User: The target is BgtE-5929, a protein (perhaps shown here as one domain) from Blumeria, the fungi that cause powdery mildew on grasses. The binder is a nanobody. Residues are numbered sequentially along each chain as shown.
Target sequence: MRLLRLASIIALHGHLVTVSSYNYYRCLSGVRFPKAKIHLLGTQIRNKADGHRIKYIDIEDGMPIYEFDTQVINNVRHLYLIKANLATEALWVMEEINEVRKYCNPT
Starting binder sequence: QVQLQESGGGLVQTGGSLRLSCKASGRTFGLVAMAWSRQAPGKQREFVASINWNNGRTYYSGSVKGRFTVSRDNAKETVYLQMNDLKPEDSAVYYCAAFIVRTVGDNNWLDVYWGRGTQVTVSS

Predicted complex (target, then binder):
Amino acid sequence: MRLLRLASIIALHGHLVTVSSYNYYRCLSGVRFPKAKIHLLGTQIRNKADGHRIKYIDIEDGMPIYEFDTQVINNVRHLYLIKANLATEALWVMEEINEVRKYCNPT
Amino acid sequence: QVQLQESGGGLVQTGGSLRLSCKASGRTFGLVAMAWSRQAPGKQREFVASINWNNGRTYYSGSVKGRFTVSRDNAKETVYLQMNDLKPEDSAVYYCAAFIVRTVGDNNWLDVYWGRGTQVTVSS
Repeated sequence: MRLLRLASIIALHGHLVTVSSYNYYRCLSGVRFPKAKIHLLGTQIRNKADGHRIKYIDIEDGMPIYEFDTQVINNVRHLYLIKANLATEALWVMEEINEVRKYCNPT
Repeated sequence: QVQLQESGGGLVQTGGSLRLSCKASGRTFGLVAMAWSRQAPGKQREFVASINWNNGRTYYSGSVKGRFTVSRDNAKETVYLQMNDLKPEDSAVYYCAAFIVRTVGDNNWLDVYWGRGTQVTVSS
């Protein structure tokens, strides 16, 4: 009963693309991010590698918080953040609206 | 290029108190937080407490909340850990950490520097 993840396989321009309808973080606003993207950002953070634009913004409980995206929705700025455990691979995703942070829920 | 000097460790009886200090020196531009972690023999290093440099906000592990207090002196670039009501399970090497933001191209990275540690031993 541990196979909770079913990926739809979509062929695009002759390339195999795996799309998981069960593997994303959903934020309270409805914005969502594929878990694969978040895990890739986590790897980039751990390796301090070039790639996606990522900026340190804060630290909580000894865990740094990085901004990885900003969107404007209905004229309101939304910040998207990753909180990373320095000792493990654990990650949390947050949405910040009007300086209030809320966790985005993994599905 | 950042040096951390911990002090204040030692032997103390259960219920006693100690105050640890850690001074950051060298190239401290970009310092955004300092923290304390600890490691007991046979265990992984664990987070104890931290303080954000700009706003003074503090964070504590559940095992020390209410007994330990982290504080800072920005002018001295020094962090302190006041440890009260010490228990044998608090015995460990306590490490200071400094968190420094480094900009590389379009990215801001957090570099962590560790001190050599100071031994705290709490006797029964």
How does the starting design sit?

Reply: Every structure and every binding effect discussed here is computed; nothing has been measured. In the model, the third binding loop (CDR3) does most of the work. Binder W109 lies against target Q44, I45, K48 and I54. Beside it, binder D111 forms a salt bridge with target K48, and L110 packs on target Y56 and P64 while its backbone hydrogen-bonds to K48. The side chain of binder N107 hydrogen-bonds to the backbone of target I54, and N108 pairs backbone to backbone with the same residue. On the other side, binder F99 meets target I59 and L86, Y59 lies along I59, E60 and D61, and N52 hydrogen-bonds to D58. This design is the first incumbent.

User: Round 1 is R102Q+W109D+D111N. It removes the W109 packing and the D111 salt bridge, plus a marginal contact between binder R102 and target K48. Classify it as affinity-enhancing, affinity-reducing or neutral toward the target.

Reply: Predicted affinity-reducing, so the incumbent stays. The model can't place the variant reliably, so there are no new contacts to read. A likely reason is that two good interactions are given up together: a broad aromatic surface becomes a small acid, and the partner of K48 loses its charge. The round can't say which edit costs most.

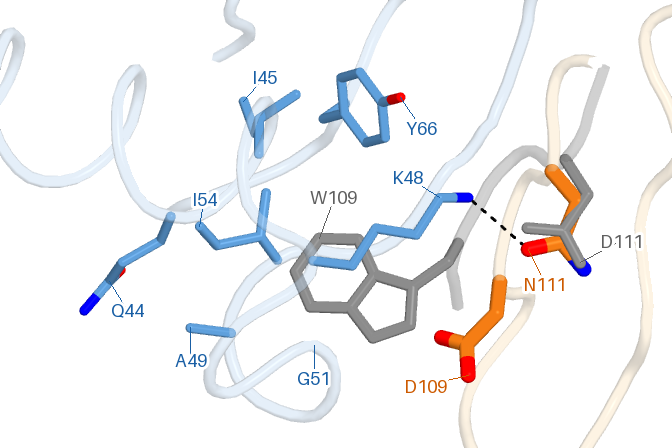
Binder W109D and D111N near target Q44, I45, K48, A49, G51, I54 and Y66; old side chains are gray, new ones orange and target residues blue. Each close-up shows one of several predicted models, with close polar atoms joined by dashes; the description keeps to bonds found in a majority of the models.

User: Round 2 is S50T+Y59I+L110F. Binder S50 only grazes target D61 and G62, Y59 packs on I59, E60 and D61, and L110 packs on Y56 and P64. Does this edit reduce how well the binder holds the target?

Reply: Yes, the predicted hold is reduced, and the incumbent is kept. Again there is no dependable pose. The larger ring at 110 may be hard to fit between Y56 and P64, but Y59 and S50 changed too, so the blame can't be assigned.

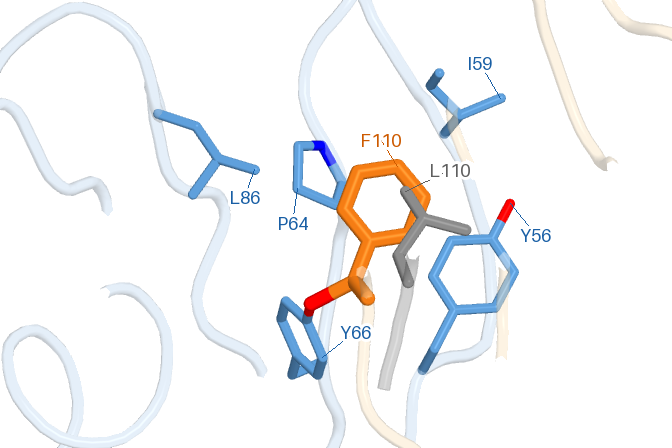
Binder L110F near target Y56, I59, P64, Y66 and L86.

User: Round 3 is a single edit, N107D. The N107 side chain hydrogen-bonds to the backbone of target I54. Is the swap likely to be harmful to binding?

Reply: Yes, likely harmful by prediction, and the incumbent stays. Asparagine and aspartate are almost the same size, so the added negative charge is the probable problem. The variant's own contacts can't be read with confidence.

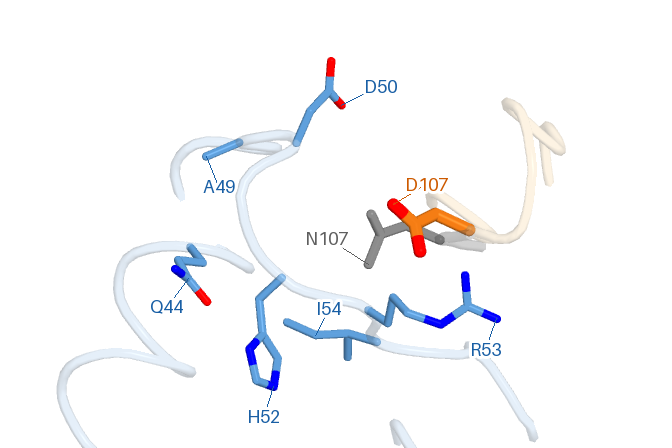
Binder N107D near target Q44, A49, D50, H52, R53 and I54.

User: Round 4 is S50G+F99I. S50 still has only its slight touch on D61 and G62, while F99 packs on target I59 and L86. Enhancing, reducing or neutral?

Reply: Affinity-reducing, by prediction; the incumbent is unchanged. No trustworthy placement comes with it. Isoleucine is greasy like phenylalanine but lacks the flat ring, which may leave I59 and L86 less well covered. S50G could also contribute.

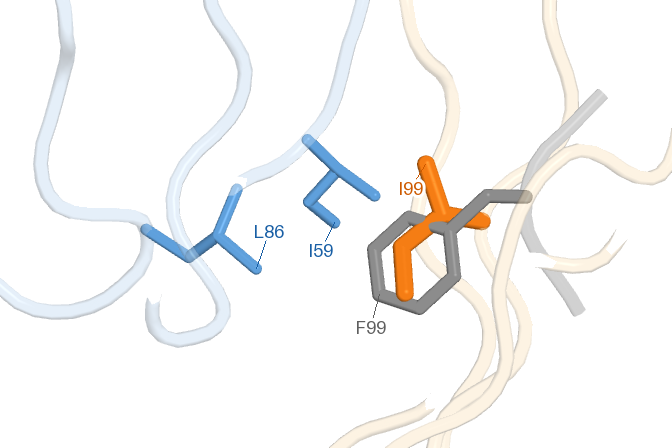
Binder F99I near target I59 and L86.

User: Round 5 is Y59N+L110V. It trades the Y59 packing on I59, E60 and D61 for a small polar side chain, and trims L110, which sits on Y56 and P64. Does that reduce the hold on the target?

Reply: No, the predicted hold becomes firmer, and this variant is the new incumbent. V110 still packs on Y56 and P64, and its backbone now hydrogen-bonds to target Y66 instead of K48. N59 makes only light contact. Elsewhere, binder R57 gains a salt bridge with target D58 and a hydrogen bond to the backbone of I59, and F99 reaches G62. Perhaps the slimmer valine lets the loop settle better, but the two edits aren't separated.

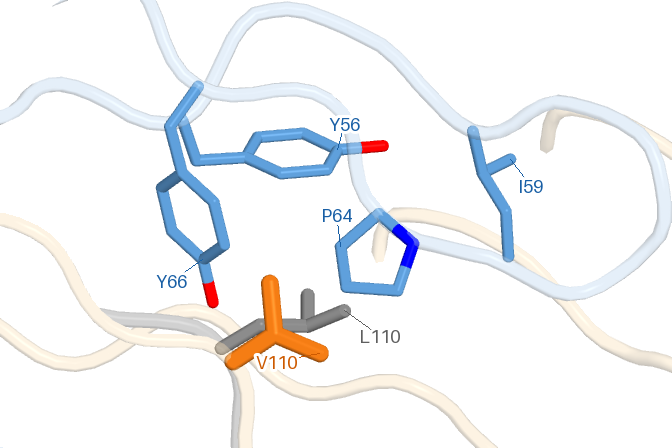
Binder L110V near target Y56, I59, P64 and Y66.

User: Round 6 is N107R+N108G. N107 holds the backbone of target I54 through its side chain, and N108 pairs with I54 backbone to backbone. Is this likely to be harmful?

Reply: Yes, likely very harmful in the prediction, so the incumbent stays. The pose is too uncertain to show what replaces those bonds. Arginine is much longer and charged, and glycine makes the loop more flexible; either could disturb this stretch.

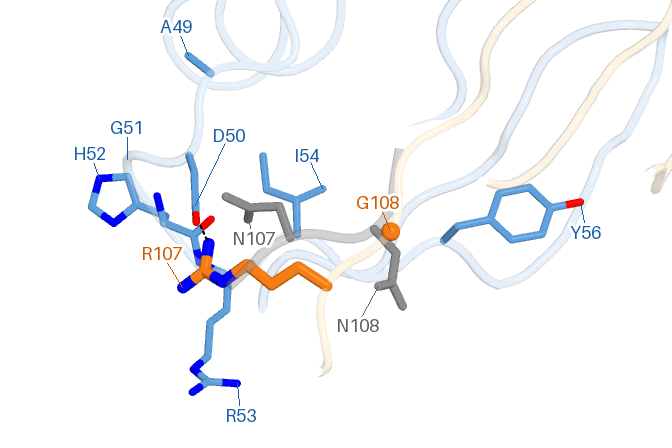
Binder N107R and N108G near target A49, D50, G51, H52, R53, I54 and Y56.

User: Round 7 tests W109E alone. In the incumbent, W109 packs on target Q44, I45, K48, I54 and Y66. Classify it.

Reply: Strongly affinity-reducing, as predicted, and the incumbent is retained. The variant has no reliable contacts of its own. Glutamate could in principle attract K48, yet that evidently doesn't make up for the loss. The likely reason is that a charged chain can't replace a wide aromatic one against I45 and I54.

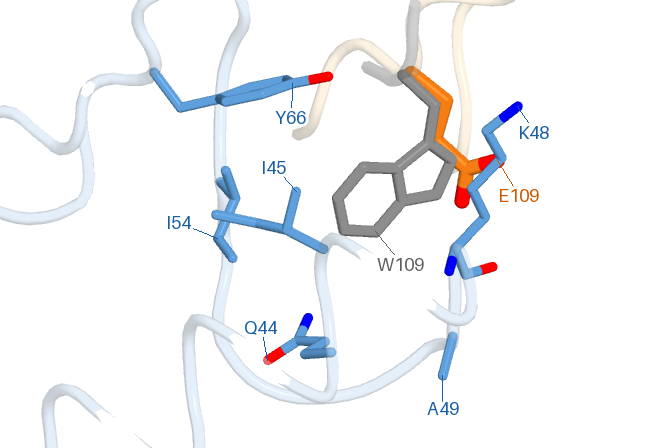
Binder W109E laid onto the earlier design's pose, near target Q44, I45, K48, A49, I54 and Y66.

User: Round 8 is N107L+V110T. N107 bonds to the I54 backbone, and V110 packs on Y56 and P64 with a backbone bond to Y66. Does the edit weaken the hold?

Reply: Yes, the hold is predicted to be much reduced, and the incumbent stands. No clear pose emerges. Polarity is exchanged in both places: leucine can't make N107's side-chain hydrogen bond, and threonine puts a hydroxyl where a greasy side chain sat. Their shares remain unknown.

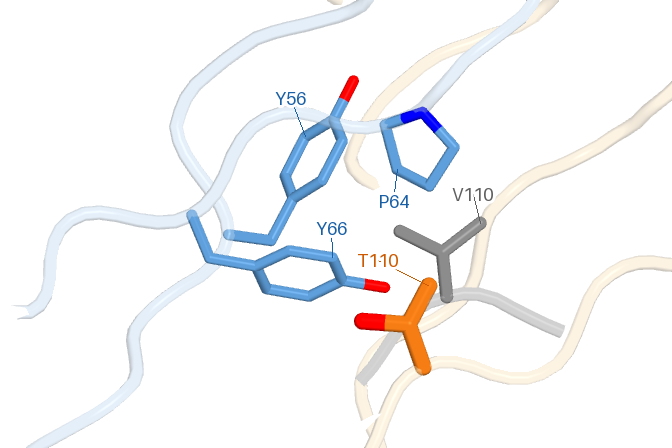
Binder V110T near target Y56, P64 and Y66.

User: Round 9 is R57G+N107R. Binder R57 has its salt bridge with target D58 and its bond to the I59 backbone; N107 has its bond to the I54 backbone. Likely harmful?

Reply: Yes, likely very harmful, according to the prediction. The incumbent remains, and the variant's contacts are unresolved. Glycine removes the charge that pairs with D58, while arginine again puts a long charged chain at 107. Either may matter.

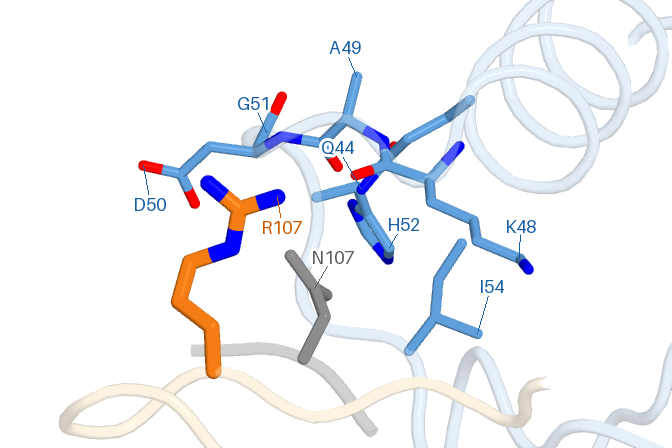
Binder N107R laid onto the earlier design's pose, near target Q44, K48, A49, D50, G51, H52 and I54.

User: Round 10 is F99Y on its own. F99 packs on target I59 and G62. Enhancing, reducing or neutral?

Reply: Predicted affinity-enhancing, and it becomes the incumbent. Y99 keeps the packing on I59 and G62 and adds a hydrogen bond to the backbone of G62. R57 loses its bond to the I59 backbone, but the net result is still a gain. The added hydroxyl is the likely cause, since the ring itself is kept.

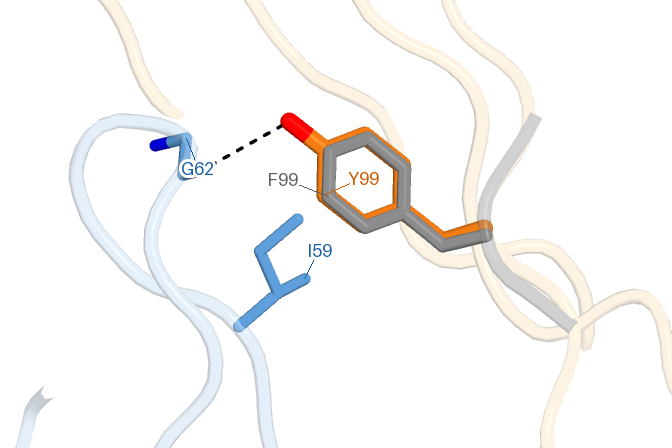
Binder F99Y near target I59 and G62.

User: Round 11 is Y99W+N107W+V112L. Y99 has the contacts just described, N107 now bonds to the backbone of both H52 and I54, and V112 packs on target L86. Does this reduce the hold?

Reply: Yes, the predicted hold is greatly reduced, so the incumbent stays. W99 keeps Y99's contacts. W107 packs on D50, H52, R53 and I54 and hydrogen-bonds to D50, but L112 has no steady contact, binder F47 loses D61 and G62, and N108 loses its backbone pairing with I54. The bulk at 107 may push the loop out of place, so new contacts needn't mean better binding.

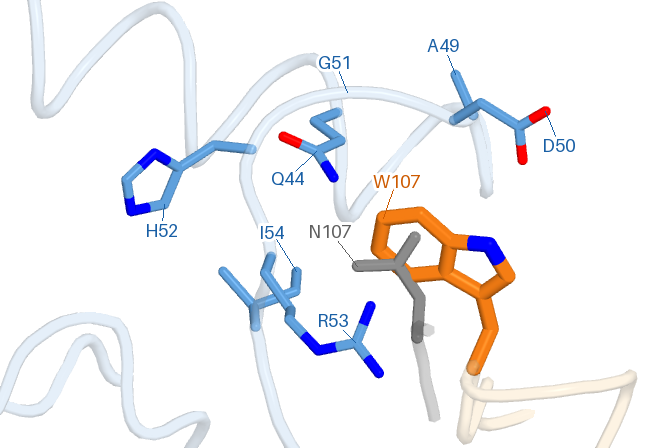
Binder N107W near target Q44, A49, D50, G51, H52, R53 and I54.

User: Round 12 is Y99F+N107D. It removes the hydroxyl that bonds to the G62 backbone and puts an acid at 107, where N107 bonds to the backbone of H52 and I54. Is it likely to be harmful?

Reply: Yes, likely very harmful by prediction; the incumbent is kept. F99 still packs on I59 and G62 but without the hydrogen bond. D107 bonds to the backbone of H52, R53 and I54, so the contacts alone would not suggest so large a loss. The added charge at 107 is a plausible contributor, as in round 3.

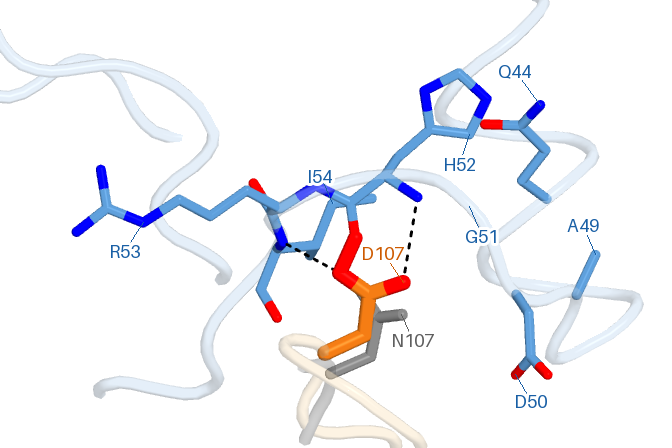
Binder N107D near target Q44, A49, D50, G51, H52, R53 and I54.

User: Round 13 is N108R+V112D. N108 pairs with the I54 backbone and packs on K55 and Y56; V112 packs on L86. Classify it.

Reply: Strongly affinity-enhancing, as predicted, and the new incumbent. R108 keeps those contacts and adds backbone pairing with Y56, while D112 still packs on L86. Binder A33 loses I59, and N107 loses the H52 backbone. These modest shifts don't really explain such a large gain, and the two edits can't be told apart.

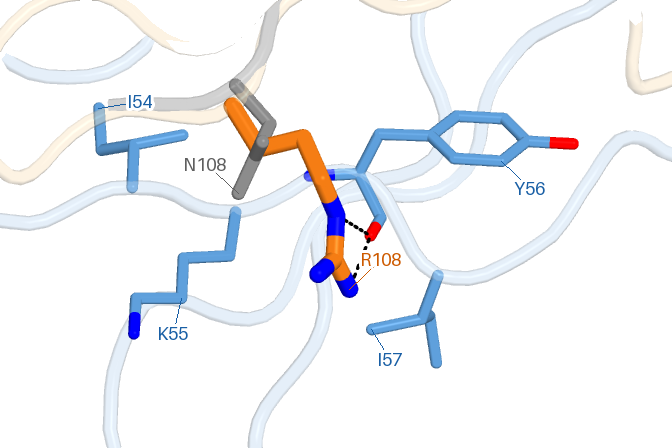
Binder N108R near target I54, K55, Y56 and I57.

User: Round 14 is N59Y+G105N+R108E. N59 bonds to the D61 backbone, G105 touches nothing steadily, and R108 pairs with I54 and Y56 and packs on K55 and Y56. Does this reduce the hold?

Reply: No, the hold is predicted to become firmer, and this is the incumbent from here. Y59 packs on E60 and D61, N105 hydrogen-bonds to D50, and E108 keeps the I54 pairing and the packing while its side chain bonds to the Y56 backbone. An acid beside target K55 is a sensible charge match, though the gain belongs to the three edits jointly.

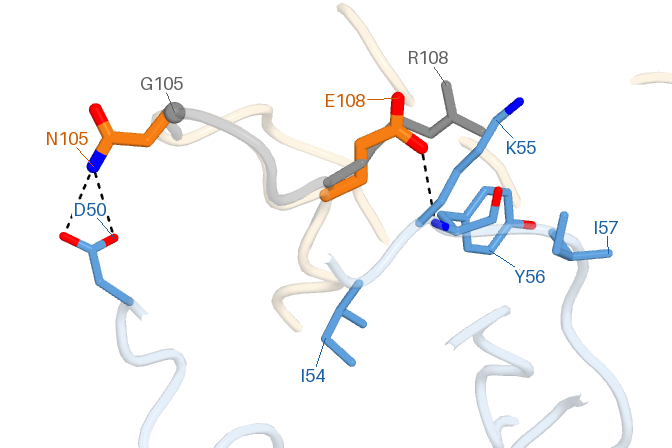
Binder R108E and G105N near target D50, I54, K55, Y56 and I57.

User: Round 15 is V110T alone. V110 packs on Y56, P64 and Y66, with backbone bonds to K48 and Y66. Likely harmful?

Reply: Yes, likely very harmful in the prediction, and the incumbent stays. T110 packs on P64 and L86 and bonds to Y66 through both backbone and side chain, but it loses Y56 and the K48 bond. Threonine is close to valine in size, so its polarity in a greasy spot is the likelier fault.

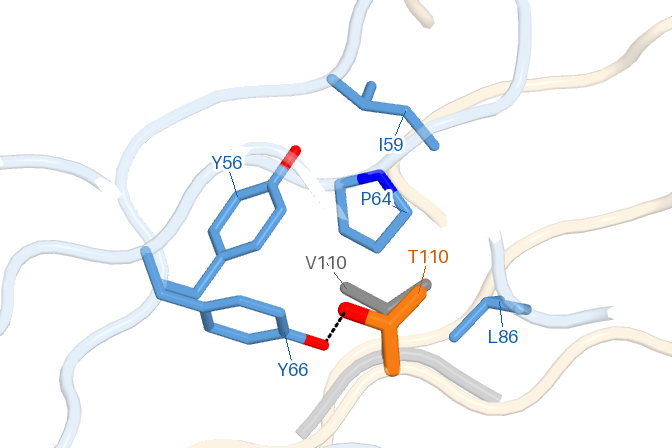
Binder V110T near target Y56, I59, P64, Y66 and L86.

User: Round 16 is A33G+V110Y. A33 packs on target I59, and V110 has the contacts just listed. Enhancing, reducing or neutral?

Reply: Strongly affinity-reducing, by prediction, with the incumbent unchanged. The pose is unreliable. Tyrosine is far bulkier than valine and may not fit, though losing A33's methyl group could add to the damage.

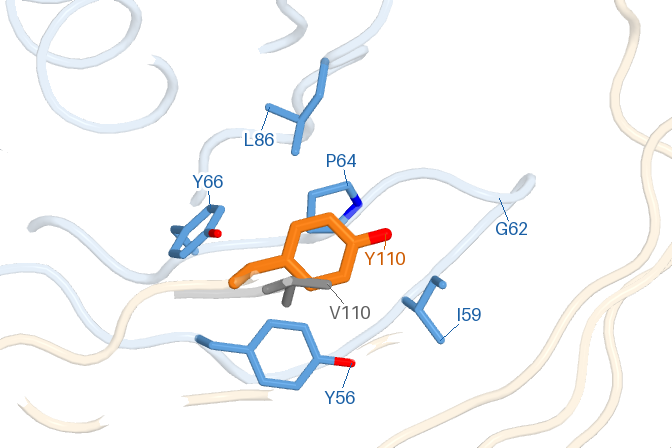
Binder V110Y near target Y56, I59, G62, P64, Y66 and L86.

User: Round 17 is N105I alone. N105 hydrogen-bonds to target D50. Does losing that reduce the hold?

Reply: No, the predicted hold is essentially unaffected, and the incumbent stays. I105 has no steady contact with the target. The bond to D50 was probably worth little, perhaps because it lies at the edge.

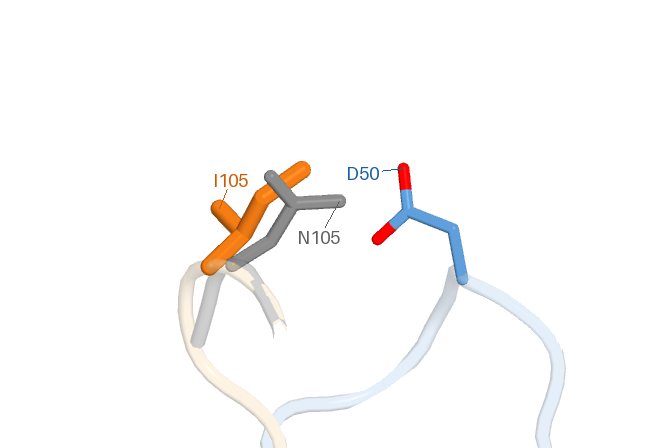
Binder N105I near target D50.

User: Which design stands at the end, and what does this target want from a binder?

Reply: The round 14 design is the overall best, predicted to bind far better than the start. It differs by F99Y, G105N, N108E, L110V and V112D; position 59 is back to its original tyrosine.
Final binder sequence: QVQLQESGGGLVQTGGSLRLSCKASGRTFGLVAMAWSRQAPGKQREFVASINWNNGRTYYSGSVKGRFTVSRDNAKETVYLQMNDLKPEDSAVYYCAAYIVRTVNDNEWVDDYWGRGTQVTVSS

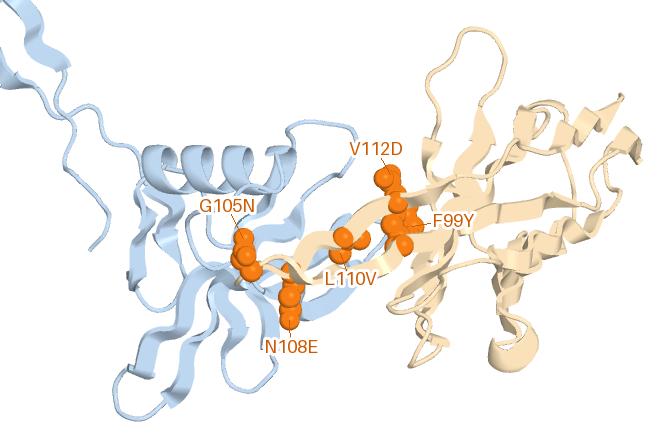
The whole final complex, with the target pale blue, the binder pale orange and the side chains that differ from the start as orange spheres.

Reply: The predictions favor a CDR3 that combines a greasy core with well-placed polar groups. Position 109 wants a broad aromatic, tryptophan, against target Q44, I45, K48, I54 and Y66; an acid there is costly even as a lone edit. Position 110 wants a compact greasy side chain, valine, near Y56, P64 and Y66. Threonine alone fails there, and the larger aromatics did poorly, though only in combinations.

Position 107 favors asparagine, small, polar and uncharged, facing the backbone around H52 and I54. Aspartate alone is worse, and arginine, leucine and tryptophan all appeared in losing combinations. Position 99 favors tyrosine: a ring for I59 and G62, plus a hydroxyl for the G62 backbone.

Other lessons are less certain. Glutamate at 108, near K55, and aspartate at 112, by L86, arrived in winning combinations, so their separate worth is unknown. D111 is worth keeping for its salt bridge with K48, though its loss was never tested alone. Position 59 is ambiguous, since both asparagine and tyrosine featured in gains. Position 105 seems free to vary. R102 sits near K48 with the same charge, a possible weak point that no round isolates.